User: My target is an acyl carrier protein from Burkholderia: MNQDIKRIVAQILRLSGPDQVADSASLFRELNMSPIDYVALCDALHTKVDHRVNLDNLWPFDHMLLDPQWHTGTEWTDAGWKQVCDLMNWPARDKCGAQNLDEHFSVNYIGRRIAQFG

My starting binder is a nanobody: EVQLQASGGGLVQPGGSLRLSCAASGINIKDYVMSWYRQAPGKQREVVATILGLTIISYQDSVEGRFTISRDMAKNTVYLQMNSLKPEDTAVYFCNAPLTADLTIEYWGQGTQVTVSS

The predicted pose of the binder on its target:
């Protein structure tokens, strides 16, 4: 799975090959994935890897920010933060803002996220 | 019919600030990649900032740290907060709403003039 994901990422970001994509590299920060690239990634994963992938569920934190059950508008609720930690497969830790999550959008994250659909 | 209305331009001294607004109708901006572009006289149009959702954002290197793109879902509006303005930022600013990956039609708003001059 991760090698297929890396191949897709390398094609979208116009890299020479999947070897240019480390499993833990932040796609947003280290590889400069743009919003248009993210849309293309979701479409390619949907088509080639798992039909359940979409824009809203691959990186669900934007959707969660709009729901008062998860986020108050200024901070995560306890339930929202628990959900963040579950999605990230993190042990309990101190809350951080959504903008601090993007460094964790990696091939490893994508693989785990897709496995969570099953 | 999709319409984008950019506003908030004006004349400002170097180091000043402006906030541009792009009010959208005919689309829900939640579903689209939204971008600010600018065009200086005699130059090609260039991307300044791009947003999907609330947190998936990219900036042109020359404006990162000074400009902030954001959106208000209730008002269906995208903003560009421009701080520490420089004469080099002088341009007509446009908003654009490229459709998500399966659509080739782009929506361009009318421009708003930003002039940074002493």

Where do they meet?

Model: On a mostly helical patch, mainly through the binder's CDR2 loop. Numbering each chain sequentially, binder Val33 and Thr50 rest on target Pro35, and Leu52 on target Tyr38. Binder Ile56 lies against target Phe28, Pro35, Tyr38 and Trp59. Binder Leu54 touches target Leu65 and Leu66, and both its backbone and neighbouring Thr55 hydrogen-bond to target Asp62. All structures and outcomes here are computed, with no experiment behind them.

User: What does p.Ser58Leu do to the binder?

Model: It is predicted to be strongly deleterious. Ser58 in CDR2 only grazes target Ser34 and Pro35, and with leucine no reliable pose emerges. There may be too little room for a bulky side chain.

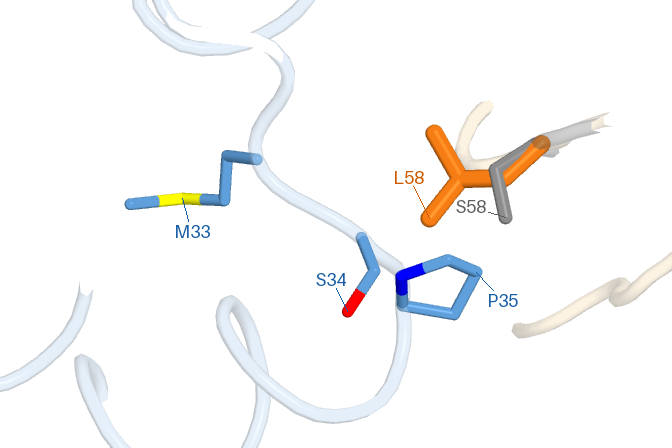
Close-up of p.Ser58Leu by target Ser34 and Pro35, with the old side chain gray, the new one orange and target residues blue. Throughout, dashed lines are the polar contacts of just the one model drawn; the discussion ignores those that don't recur across predictions.

User: And p.Leu54His together with p.Ser58Glu?

Model: The pair is expected to reduce affinity. Histidine replaces a hydrophobic partner of target Leu65 and Leu66, while glutamate adds size and charge near target Pro35. The pose becomes uncertain, and either mutation could be responsible.

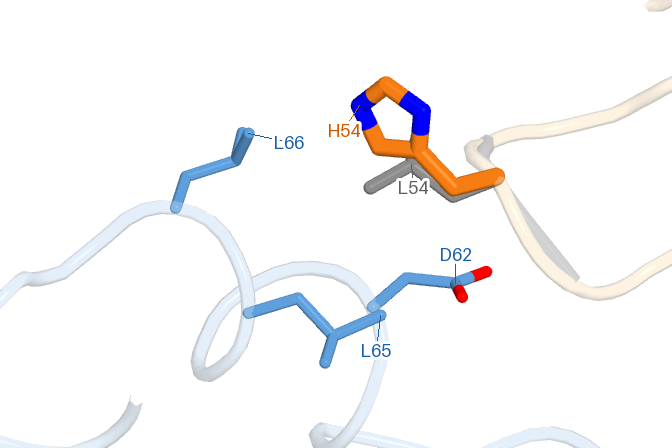
The p.Leu54His mutation with target Asp62, Leu65 and Leu66.

User: What about p.Ile57Gly?

Model: It is predicted to diminish binding sharply, leaving no dependable pose. Ile57 only brushes target Pro35, so lost contact explains little. Glycine may make CDR2 too flexible.

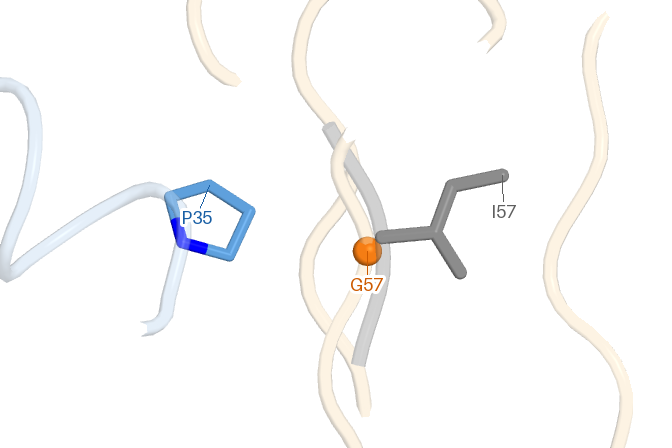
The p.Ile57Gly mutation beside target Pro35.

User: How does p.Ile57Thr compare?

Model: It is predicted to be neutral, so the starting design remains the running best. Threonine keeps the same faint contact with target Pro35, which suggests that this position does not need a large hydrophobic side chain.

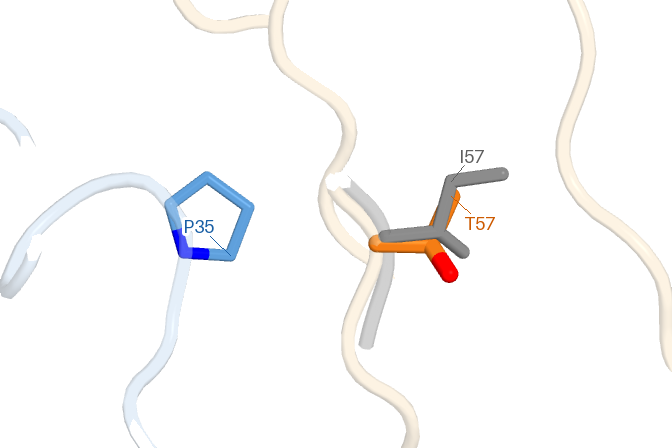
The p.Ile57Thr mutation beside target Pro35.

User: What happens with p.Ile56Ala?

Model: This variant is expected to reduce affinity greatly. Ile56 sits among target Phe28, Pro35, Tyr38 and Trp59, and with alanine the binder cannot be placed confidently. A methyl group is probably too small to reach those rings.

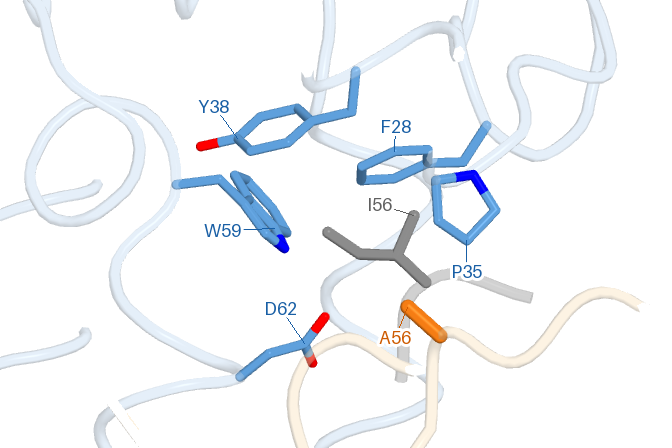
The p.Ile56Ala mutation among target Phe28, Pro35, Tyr38 and Trp59.

User: And p.Ser58Ile?

Model: Isoleucine is predicted to be highly deleterious. Serine's light touch on target Ser34 and Pro35 gives way to an unresolved pose. As with leucine, crowding is a plausible cause.

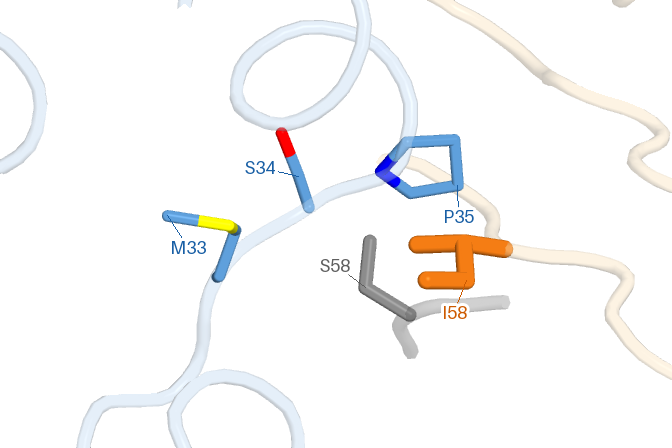
The p.Ser58Ile mutation near target Met33, Ser34 and Pro35.

User: What does p.Glu106Asp do in CDR3?

Model: It is predicted to boost binding, and this variant becomes the running best. The side chain shortens but keeps its negative charge. Neither residue steadily touches the target, so the contacts do not explain the gain.

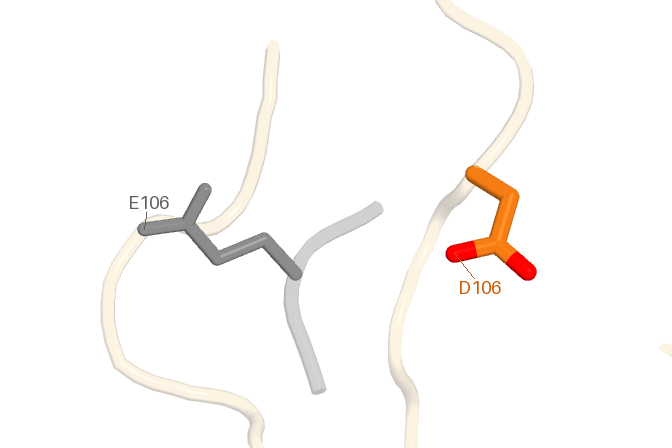
The p.Glu106Asp mutation, with no target residue near enough to draw.

User: Suppose p.Leu54Lys and p.Ile56Tyr are added?

Model: Together they are predicted to diminish binding severely, and no trustworthy pose results. Lysine brings charge where leucine met target Leu65 and Leu66, and tyrosine brings a large ring where isoleucine fitted among the target's aromatics. Their effects cannot be separated.

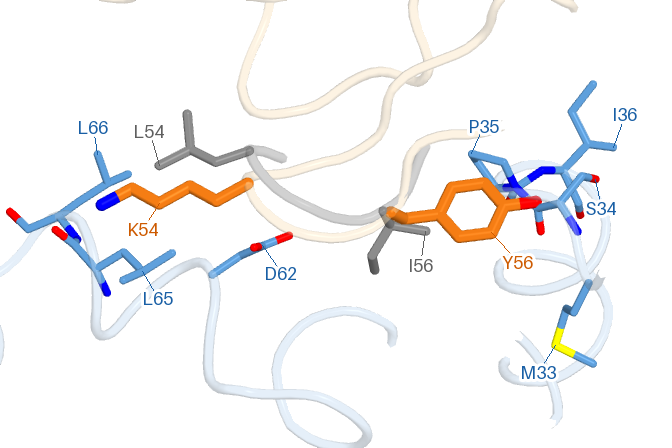
The p.Leu54Lys and p.Ile56Tyr mutations with target Pro35, Asp62, Leu65 and Leu66.

User: How does p.Ile51Phe fare?

Model: A large reduction in affinity is expected. Ile51 hardly reaches target Pro35, yet phenylalanine leaves the complex ill defined. The ring may disturb the binder's own packing at the base of CDR2.

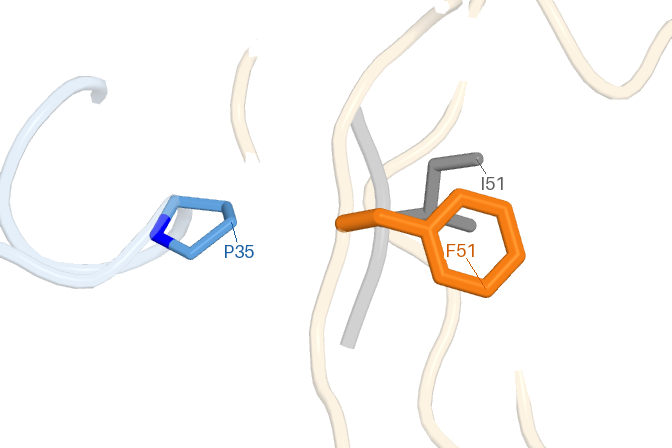
The p.Ile51Phe mutation near target Pro35.

User: And p.Leu52Gly?

Model: It is predicted to be very deleterious. Leu52 leans on target Tyr38, and without its side chain there is no convincing pose. Lost hydrophobic contact and a looser loop could both contribute.

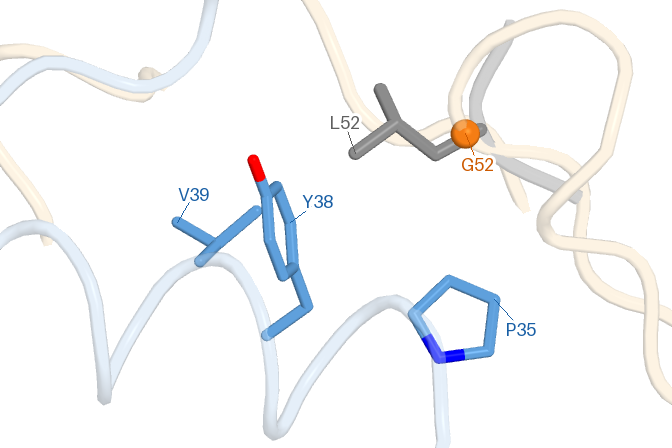
The p.Leu52Gly mutation with target Pro35, Tyr38 and Val39.

User: What about p.Gly53Lys?

Model: It is expected to enhance affinity greatly, and it joins p.Glu106Asp in the running best. Gly53 in CDR2 only skimmed target Asp62. Lysine forms a salt bridge with target Asp56, makes a backbone hydrogen bond to target Asp62, and lies along target Asp62, His63 and Leu66. Its long chain and positive tip appear to suit a patch that is both acidic and partly hydrophobic.

The pose also shifts. Binder Val33 gains target Val39 and Leu55, and framework Val47 reaches target Ile36, while binder Ile56 leaves target Pro35, Tyr38 and Trp59.

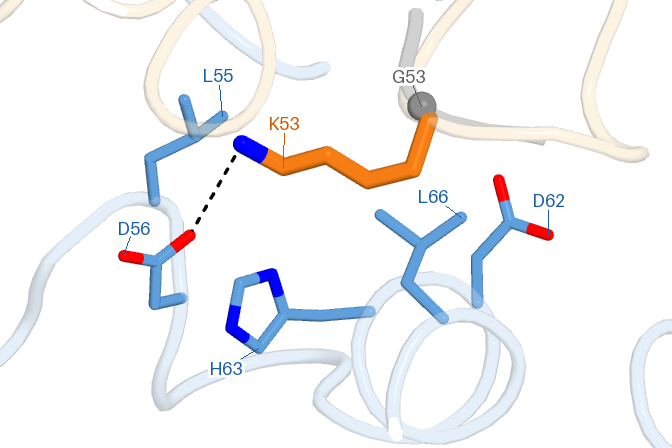
The p.Gly53Lys mutation with target Asp56, Asp62, His63 and Leu66.

User: What does p.Leu103Pro do on that background?

Model: It is predicted to diminish binding. Neither residue at this CDR3 position has a lasting target contact, and binder Pro98 actually gains contact with target Ile36. The contacts leave the loss unexplained.

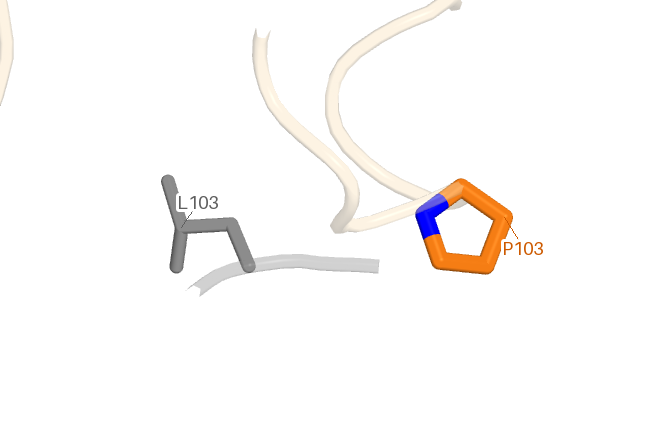
The p.Leu103Pro mutation, with no target residue close enough to show.

User: And p.Leu52Pro with p.Leu54Pro?

Model: This pair is predicted to be strongly deleterious, with no reliable pose. In the running best, Leu52 touches target Pro35 and Tyr38, while Leu54 touches target Leu65 and bonds through its backbone to target Asp62. Proline restricts the backbone and lacks an amide hydrogen, so either mutation could disrupt that arrangement.

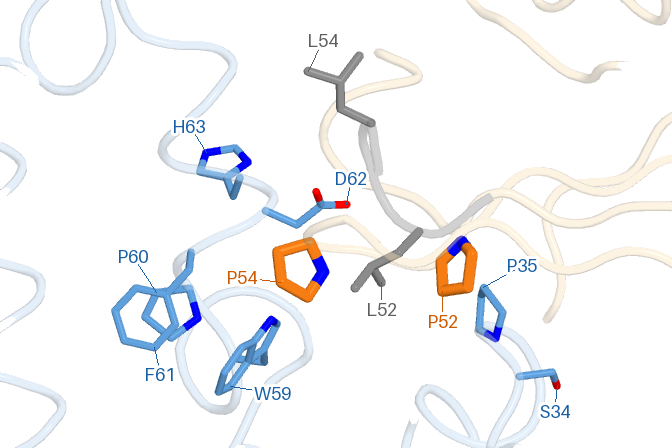
The p.Leu52Pro and p.Leu54Pro mutations near target Pro35, Trp59 and Asp62.

User: How about p.Leu54Asp alone?

Model: It is expected to reduce affinity sharply. The backbone hydrogen bond to target Asp62 survives, but contact with target Leu65 is lost and the new carboxylate sits near Asp62, where repulsion is likely. The pose shifts: binder Ile56 regains target Pro35 and Tyr38, and binder Thr55 presses on Asp62, but binder Val33 and Val47 lose the contacts that arrived with Lys53.

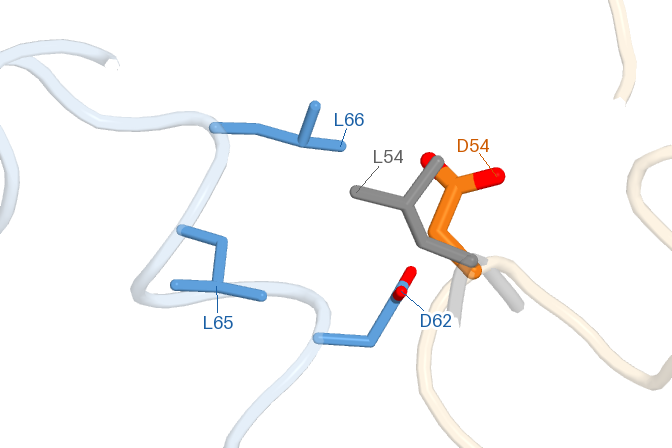
The p.Leu54Asp mutation with target Asp62, Leu65 and Leu66.

User: What is the effect of p.Ile56Leu?

Model: It is predicted to diminish binding greatly. In the running best, Ile56 touches target Phe28, Asp62 and Asp102, whereas leucine keeps only Phe28. The two side chains are the same size, so the position of the branch seems to matter.

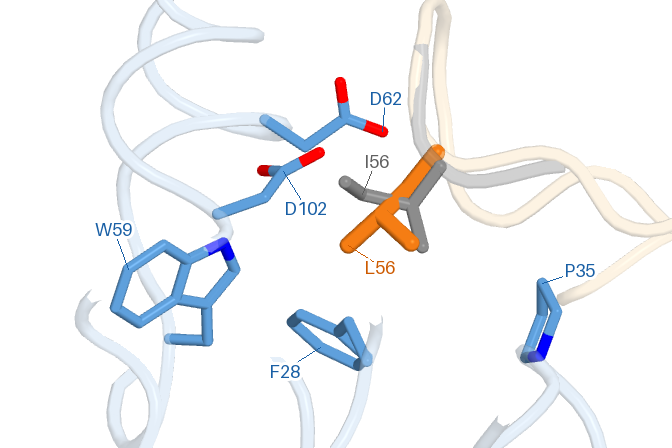
The p.Ile56Leu mutation with target Phe28, Asp62 and Asp102.

User: And p.Thr50Val?

Model: Valine is predicted to be highly deleterious. Thr50 rests on target Pro35 and Ile36, while valine meets target Ile36 and Val39 in a different pose. Their shapes are similar, so threonine's hydroxyl may help set the binder's orientation, although it shows no hydrogen bond to the target.

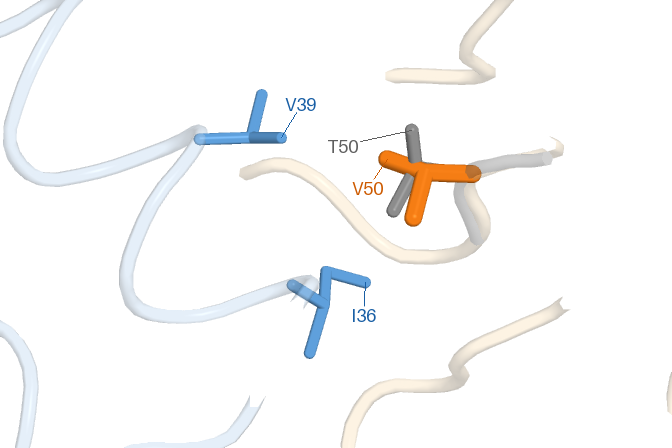
The p.Thr50Val mutation beside target Ile36 and Val39.

User: What about p.Val33Ile with p.Leu54Met?

Model: The combination is expected to reduce affinity substantially. In CDR1, Ile33 keeps target Pro35 and Val39 but loses target Leu55. Met54 retains the backbone bond to target Asp62 and touches target Leu66 as well as Leu65. A poorer fit is possible at either position, and neither mutation is tested alone.

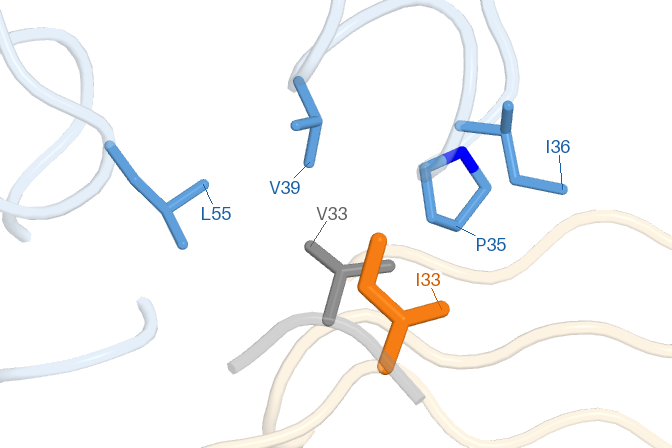
The p.Val33Ile mutation with target Pro35, Val39 and Leu55.

User: How do p.Leu54Val and p.Ile57Lys fare?

Model: They are predicted to be beneficial, and both enter the running best. Val54 keeps the backbone bond to target Asp62 and the contact with target Leu65, and adds Leu66. Lys57, like isoleucine, only grazes target Pro35. Compact valine may fit the leucines better, or lysine may complement the acidic target, but neither can be credited separately.

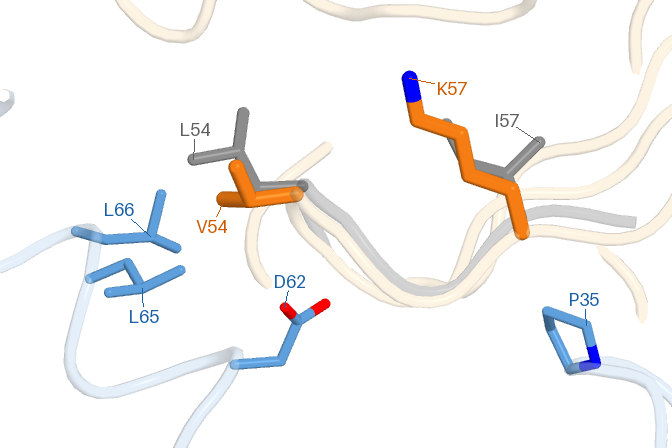
The p.Leu54Val and p.Ile57Lys mutations with target Pro35, Asp62, Leu65 and Leu66.

User: And p.Ile51Phe with p.Leu52Tyr?

Model: This variant is predicted to diminish binding severely. It adopts a different pose, in which Phe51 loses isoleucine's faint touch on target Pro35, and Tyr52 keeps target Pro35 and Tyr38 but loses leucine's contact with target Asp62. Since p.Ile51Phe alone is predicted to be very deleterious on an earlier background, tyrosine's share is unclear.

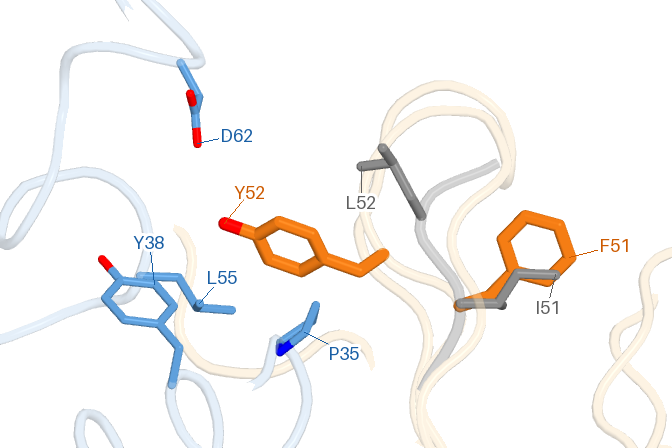
The p.Ile51Phe and p.Leu52Tyr mutations with target Pro35, Tyr38, Leu55 and Asp62.

User: Which design is best overall?

Model: The one carrying p.Gly53Lys, p.Leu54Val, p.Ile57Lys and p.Glu106Asp. Its modelled interface is confident, and together these mutations are expected to enhance affinity greatly over the start. Its sequence is: EVQLQASGGGLVQPGGSLRLSCAASGINIKDYVMSWYRQAPGKQREVVATILKVTIKSYQDSVEGRFTISRDMAKNTVYLQMNSLKPEDTAVYFCNAPLTADLTIDYWGQGTQVTVSS

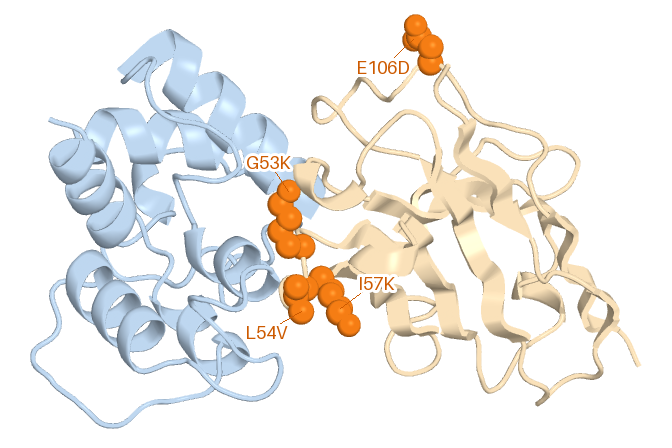
The final complex, with the target pale blue, the binder pale orange and the mutated side chains as orange spheres.

User: What does this target want from a binder?

Model: The predictions favor a CDR2 loop anchored on target Asp62 by backbone hydrogen bonds from binder positions 53 to 55, helped by the Thr55 side chain. Position 53 benefits from a long, positive lysine that reaches target Asp56. Position 54 suits valine or leucine, facing target Leu65 and Leu66.

Around that anchor, shape appears to matter as much as hydrophobicity. The favored binder has Ile56 against target Phe28, Leu52 against target Pro35 and Tyr38, and Thr50 against target Pro35 and Ile36. Its Val33 covers target Pro35, Val39 and Leu55, and its small Ser58 fits beside target Ser34. Binder position 57 tolerates polar side chains, and Asp106 is favored for reasons the contacts do not reveal.

In the binder, the predictions argue against negative charge at 54, glycine at 52 or 57, paired prolines at 52 and 54, phenylalanine at 51 and bulky hydrophobic residues at 58. Even conservative replacements, such as valine at 50 or leucine at 56, carry a large predicted cost.